Scientist: The binder is an antibody Fv covering a mostly helical surface, with adjoining loops, on a DUF2383 domain-containing protein from Alphaproteobacteria. Numbering is sequential along each chain.

The target is: MRGETMYTSELLLDWQKDQYEHDMRNHFDILSLHKEERLKHYAMHFAKYAGRLARGNNEEKSTERTFVDALLVCLSAANTLHQKLSYSANRTNDSILIRLTDAAGRFNDAAEKIDHLEPFVDIARESNQDILDTLLDFAVSKAVDVEKTLQARRLELRDRQFFIR

The starting design is: VH: EVQLVQSGAEVKKPGASVKVSCKASGYTFTKYAYHWVRQAPGQGLEWIGGILAEDGPAIYRRKFQGRVTMTADTSTSTVYMELSSLRSEDTAVYYCARNFKFAFDYWGQGTLVTVSS VL: DVQVTQSPSSLSASVGDRVTITCRSSQSAKYDFGINALSWYLHKPGKAPQLLIYEGSKRASGVPDRFSGSGSGTDFTLTISSLQPEDFATYYCMQFIGSTVTFGQGTKVEIK

Structure prediction before any mutation:
Amino acid sequence: MRGETMYTSELLLDWQKDQYEHDMRNHFDILSLHKEERLKHYAMHFAKYAGRLARGNNEEKSTERTFVDALLVCLSAANTLHQKLSYSANRTNDSILIRLTDAAGRFNDAAEKIDHLEPFVDIARESNQDILDTLLDFAVSKAVDVEKTLQARRLELRDRQFFIR
Amino acid sequence: EVQLVQSGAEVKKPGASVKVSCKASGYTFTKYAYHWVRQAPGQGLEWIGGILAEDGPAIYRRKFQGRVTMTADTSTSTVYMELSSLRSEDTAVYYCARNFKFAFDYWGQGTLVTVSS
Amino acid sequence: DVQVTQSPSSLSASVGDRVTITCRSSQSAKYDFGINALSWYLHKPGKAPQLLIYEGSKRASGVPDRFSGSGSGTDFTLTISSLQPEDFATYYCMQFIGSTVTFGQGTKVEIK
Repeated sequence: MRGETMYTSELLLDWQKDQYEHDMRNHFDILSLHKEERLKHYAMHFAKYAGRLARGNNEEKSTERTFVDALLVCLSAANTLHQKLSYSANRTNDSILIRLTDAAGRFNDAAEKIDHLEPFVDIARESNQDILDTLLDFAVSKAVDVEKTLQARRLELRDRQFFIR
Repeated sequence: EVQLVQSGAEVKKPGASVKVSCKASGYTFTKYAYHWVRQAPGQGLEWIGGILAEDGPAIYRRKFQGRVTMTADTSTSTVYMELSSLRSEDTAVYYCARNFKFAFDYWGQGTLVTVSS
Repeated sequence: DVQVTQSPSSLSASVGDRVTITCRSSQSAKYDFGINALSWYLHKPGKAPQLLIYEGSKRASGVPDRFSGSGSGTDFTLTISSLQPEDFATYYCMQFIGSTVTFGQGTKVEIK
């Protein structure tokens, strides 16, 4: 209940608007891609983040870094899909690794179906919504200050290109 | 077939503005981004900025910030570039181009803009 | 403040010659997943530029296989294996990084 009270649809829409502004200023190269190619890039990133979680202690990036990077991509994907995000708490015992891997896999399935068109949009939106719910369940469980974490990460990415290393 | 067709040549005085159009056909206009590139006499290619066709703002090279405005009209599949406070060094051929991955695969035929007193 | 420099600035060649043009950037063009955001264009006076190579090495549709691109990161090469009469033109590389598109200064290929 408390997470759903904190993470209202109005707040999530503000996060999406902030993310679009950030992407225009800093990632215009990605936004300039054809929309279906852009979704394929988001799918590849979600798979990358699932891989970070699977590596566990062998991964250089912290779970918190993976969390915020996945959230930024989730917001960008929602903007590309014209999707209004909401938050519904999921009371499963599954780890963030299991849940993110499942939802990312379904997002990748949608991205693969781009040339078939019609079924992929609903699958993309549903899986992206499940990614958001997974990330916010993690944030609630770990008492993460999500707004400060987003702000800090966006400032880091202003000083360098997020998708270029 | 994919086409980008630009408006005709313009002759302007210093201090005036020019608005160049670029009409797309043969594909779904709103799925792409569009860029404007110019070439002044004796010079190389110079990127001016780009715009997302659907509901996106434009991004401009810093040199042009404050003098250039790009817009898109989805009902006519047309992108526009307006350059204000024209100077003689703005004399150039102006091209629109469609984004393809991280490159420009289709270009308009070019629009000569001449700025002279 | 990305700088993209082509070499040479101009060259003279005969039909049938192998031509190599290099493009060097002050910032890497390499994206995640091995994608290089560098492209090559052919430009003749009075005509629009024509895309030859994208993503560093991929030929655009309809481009003859005598054109090839190679390289990664900051250093890229366009090769024309056997120059044809229609290949005398100015060649540009272009890098698209973040919110910045930068063209090289151009390489003019002239008949000898």

Colleague: Near the middle of that surface lie target F28, D29 and S32. Every structure and outcome here reflects a computed view of the interface, with no laboratory measurement behind it.

Scientist: The first candidate is VH I59Y, in CDR-H2, where isoleucine rests against target M24 and F28. Is predicted binding diminished?

Colleague: Yes, diminished. Tyrosine keeps target F28 and hydrogen-bonds to the R25 backbone, but loses M24. VL K30 gains a backbone hydrogen bond to target R165, while VL F96 and G98 lose contacts with target F28. The larger ring may disturb packing there, and the starting design stays.

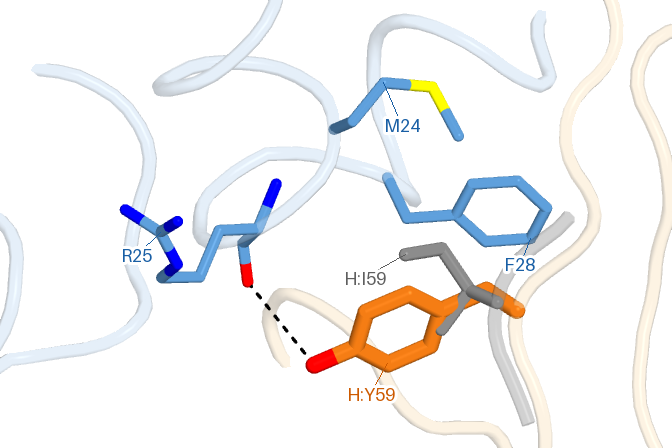
VH I59Y is shown with the old side chain gray, the new one orange, and target M24, R25 and F28 blue. Each close-up shows one of several predicted models, with close polar atoms joined by dashes; some don't hold up in repeat predictions, and the text doesn't count them.

Scientist: VL D32, in CDR-L1, hydrogen-bonds to target H45 and forms a salt bridge with K48. Is D32E harmful or helpful?

Colleague: Neither, apparently: the prediction hardly moves, so aspartate stays. Glutamate keeps the salt bridge without the hydrogen bond, suggesting that bond matters little.

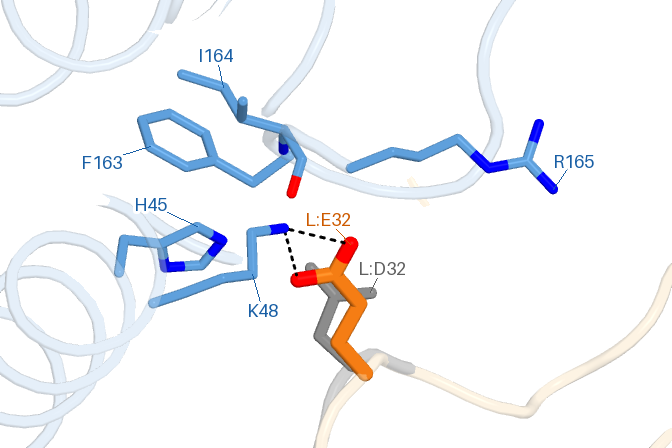
VL D32E appears with target H45, K48 and F163.

Scientist: VH D55, in CDR-H2, only grazes target Y20 and H82. Does D55F sacrifice binding strength?

Colleague: Yes, predicted strength is sacrificed, and the mutation is dropped. Phenylalanine does lie against both residues, so the contacts don't explain the loss.

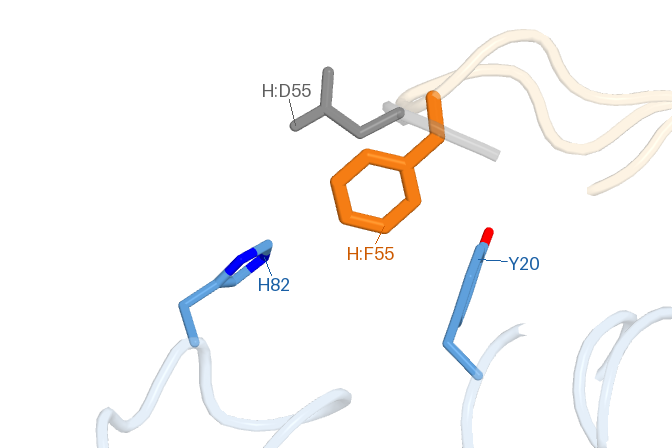
VH D55F appears with target Y20 and H82.

Scientist: VL A37, in CDR-L1, has no consistent contact with the target. Does A37G reduce the binder's affinity?

Colleague: No, it raises the predicted affinity, making this the best design so far. Glycine makes no lasting contact either, and VL Y31 stops touching target I30. The loop may settle differently, but the contacts offer no clear reason.

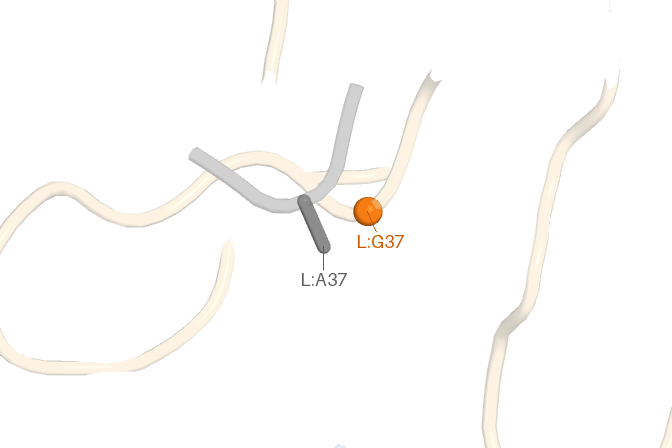
VL A37G is shown with no target residue near enough to draw.

Scientist: With A37G carried forward, next is VH K31S, in CDR-H1. The lysine touches target H34 and forms a salt bridge with E36. Does this variant lose affinity?

Colleague: No, predicted affinity is preserved, though without a gain lysine stays. Serine retains only the H34 contact, so the salt bridge seems dispensable.

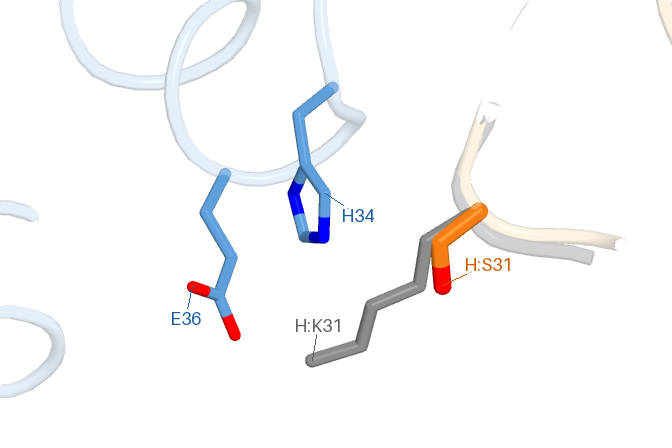
VH K31S appears with target H34 and E36.

Scientist: VH A33, also in CDR-H1, sits against target S32. Is binding diminished in the A33K variant?

Colleague: Yes, predicted binding is greatly diminished, so alanine stays. The binder can no longer be placed reliably, leaving its contacts unknown. There is probably too little room for a long, charged side chain.

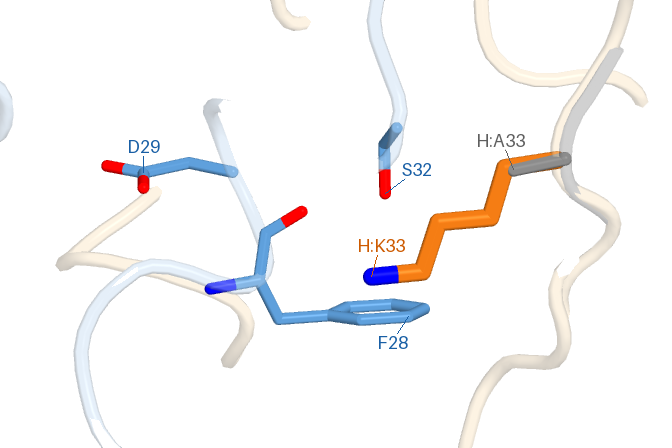
VH A33K is overlaid on the earlier design's pose, beside target F28, D29 and S32.

Scientist: VL S99, in CDR-L3, hydrogen-bonds to the target backbone at M24, R25 and F28. Is S99Y harmful or helpful?

Colleague: Harmful, according to the prediction, and it is set aside. Tyrosine loses those bonds and merely brushes target R25 and F28. Its hydroxyl likely sits too far out to replace serine's.

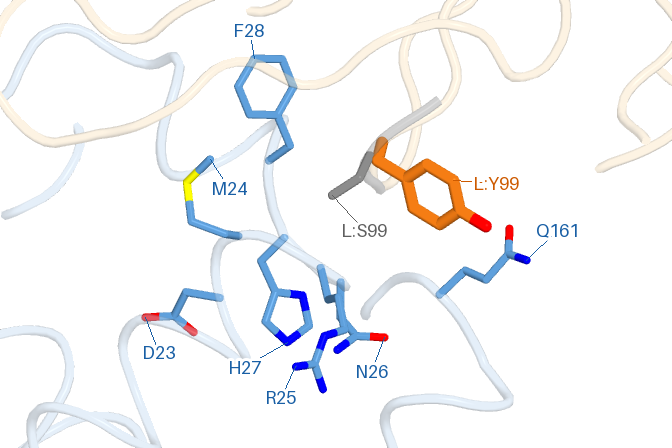
VL S99Y appears with target D23 through F28 and Q161.

Scientist: VL F33, in CDR-L1, leans on target M44 and H45. Does F33M sacrifice binding strength?

Colleague: No, modelled strength is preserved, and the best design so far stands. Methionine keeps only target M44, and VH K31 loses target H34. A flexible hydrophobic side chain appears adequate against this helix.

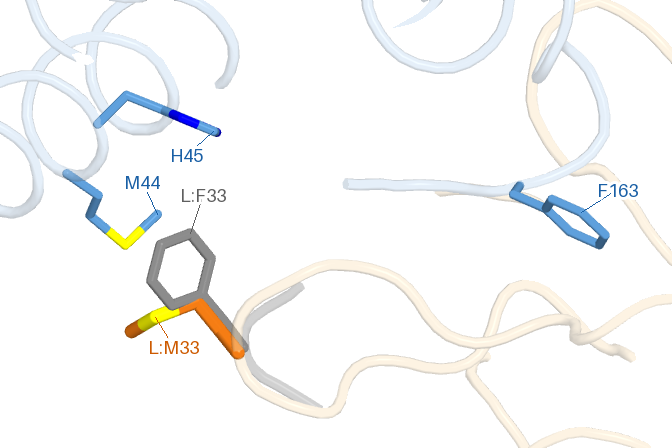
VL F33M appears with target M44, H45 and F163.

Scientist: VL F96, in CDR-L3, covers target F28, D29 and S32. Does F96E reduce affinity?

Colleague: Yes, it sharply reduces predicted affinity, so phenylalanine stays. Glutamate touches only target D29. VH A33 picks up target F28, and VH N99 trades its hydrogen bond to the target S32 backbone for one to the side chain. The likely cost is lost aromatic packing, together with placing two acids side by side.

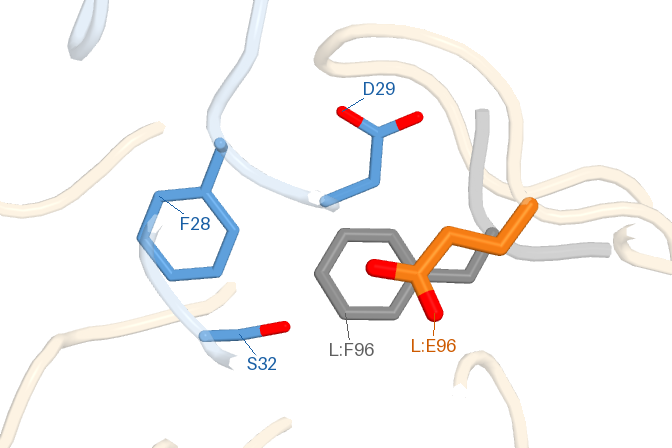
VL F96E appears with target F28, D29 and S32.

Scientist: VL Y31, in CDR-L1, hydrogen-bonds to target D29 and rests against both D29 and F162. Does the Y31G variant lose affinity?

Colleague: No, it gains predicted affinity and joins A37G in the best design so far. Glycine has no persistent target contact, but VH N99 adds a hydrogen bond to target S32, and VL I35 reaches target H41. Removing the ring may let neighbouring residues sit better.

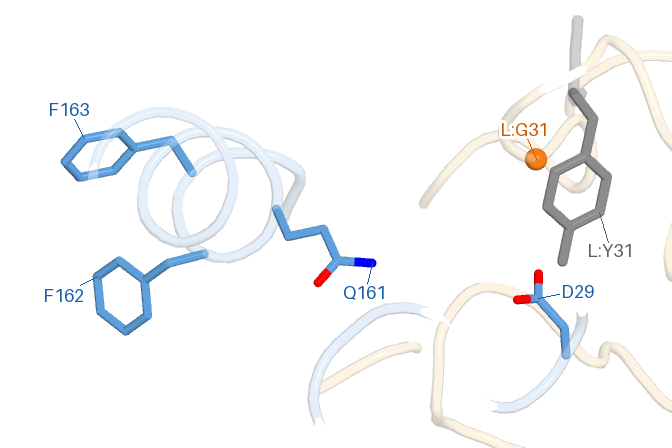
VL Y31G appears with target D29, Q161, F162 and F163.

Scientist: VH F102, in CDR-H3, nestles against target D29, I30 and L33. Is binding diminished in the F102Y variant?

Colleague: No, computed binding is about the same, so phenylalanine stays. Tyrosine keeps target D29 and L33 but loses I30. The shared ring probably supplies what matters.

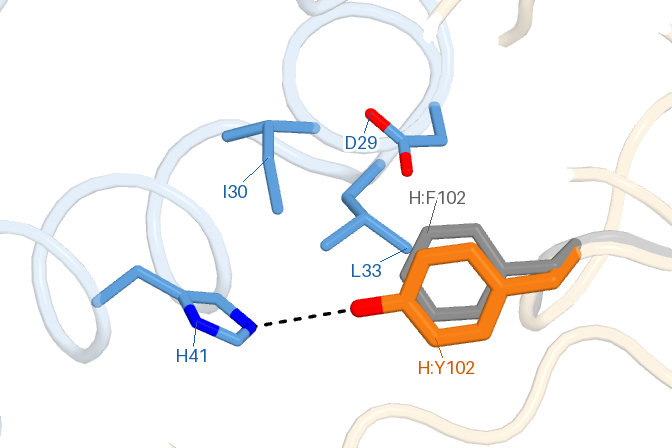
VH F102Y appears with target D29, I30, L33 and H41.

Scientist: VH P57, in CDR-H2, contacts target Y20 and M24. Is P57A harmful or helpful?

Colleague: Helpful, the prediction suggests, and it is carried forward with both glycines. Alanine keeps both contacts. VH E54 gains a hydrogen bond to target H82 and VH I59 meets target R25, although VL I35 leaves target H41. Releasing proline's backbone constraint may let CDR-H2 fit more closely.

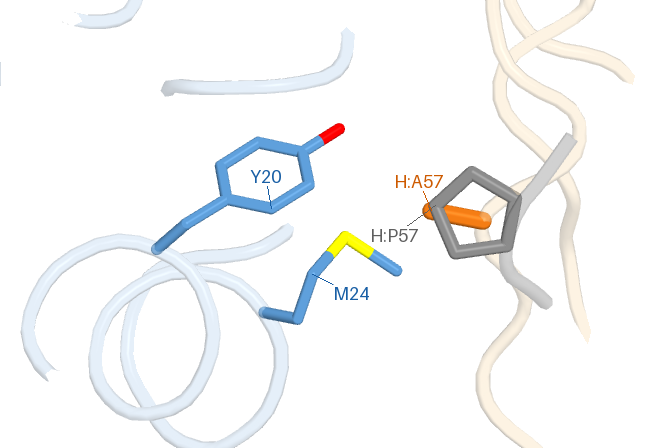
VH P57A appears with target Y20 and M24.

Scientist: VL G98, in CDR-L3, hydrogen-bonds through its backbone to the backbone and side chain of target D29. Does G98D sacrifice binding strength?

Colleague: Yes, expected strength falls, so glycine stays. Aspartate keeps those bonds and adds a backbone bond to target F28, but brings its negative charge close to D29. VL F33 also loses target K48. Repulsion plausibly outweighs the added bond.

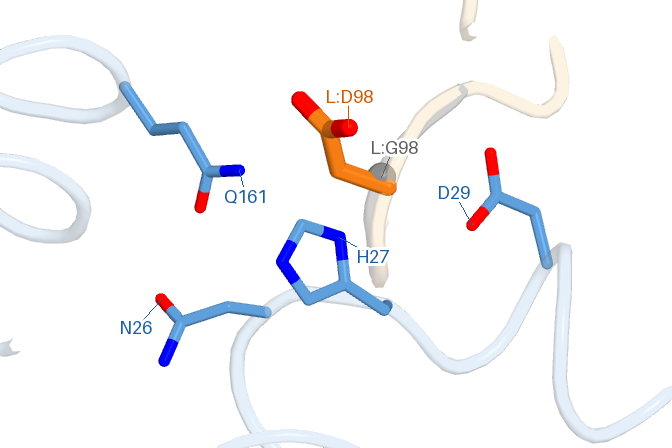
VL G98D appears with target N26, H27, D29 and Q161.

Scientist: VH H35, in CDR-H1, lies against target F28. Does H35Y reduce affinity?

Colleague: Yes, it reduces predicted affinity, and histidine stays. Tyrosine still touches target F28, but VH I59 loses target R25 and VL F96 loses target S32. The extra bulk may push the surrounding interface out of place.

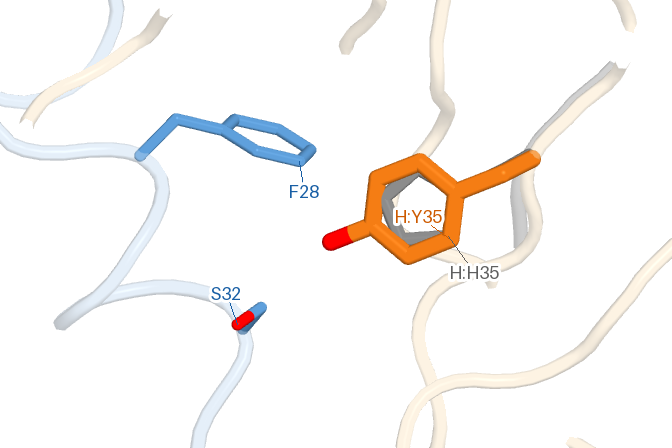
VH H35Y appears with target F28 and S32.

Scientist: Which design is best overall?

Colleague: The one combining VL A37G, VL Y31G and VH P57A. Its predicted binding is far better than the starting design's, and its interface is modelled with confidence.

Its sequence is: VH: EVQLVQSGAEVKKPGASVKVSCKASGYTFTKYAYHWVRQAPGQGLEWIGGILAEDGAAIYRRKFQGRVTMTADTSTSTVYMELSSLRSEDTAVYYCARNFKFAFDYWGQGTLVTVSS VL: DVQVTQSPSSLSASVGDRVTITCRSSQSAKGDFGINGLSWYLHKPGKAPQLLIYEGSKRASGVPDRFSGSGSGTDFTLTISSLQPEDFATYYCMQFIGSTVTFGQGTKVEIK

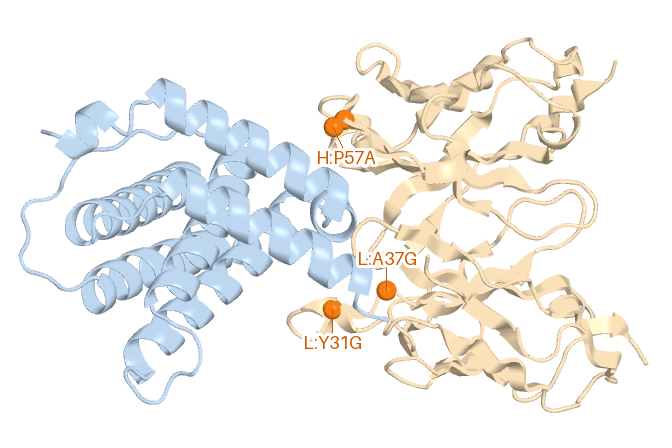
The final complex shows the target in pale blue and the binder in pale orange, with orange spheres for side chains that differ from the start.

Scientist: What does this target want from a binder?

Colleague: The predictions favor hydrophobic and aromatic packing over the target stretch from M24 to L33. VH L52, I59 and H35 and VL F96 surround target F28, while either phenylalanine or tyrosine at VH 102 covers target D29 and L33. They also favor compact residues at close approaches: VH A33 and the hydrogen-bonding N99 at target S32, VL G98 at target D29, and VL S99 bonding to the target backbone.

Glycine is preferred at VL 31 and 37, and alanine at VH 57, perhaps because the loops adjust more freely. VH 31, VL 32 and VL 33 tolerate the mutations tried. VH E54 and K101 form salt bridges with target K35 and E37, respectively, though no candidate tests their importance.

The predictions argue against new acids near target D29, lysine at VH 33, and bulky aromatic replacements at VH 35, 55 and 59 or VL 99, even where these make new contacts.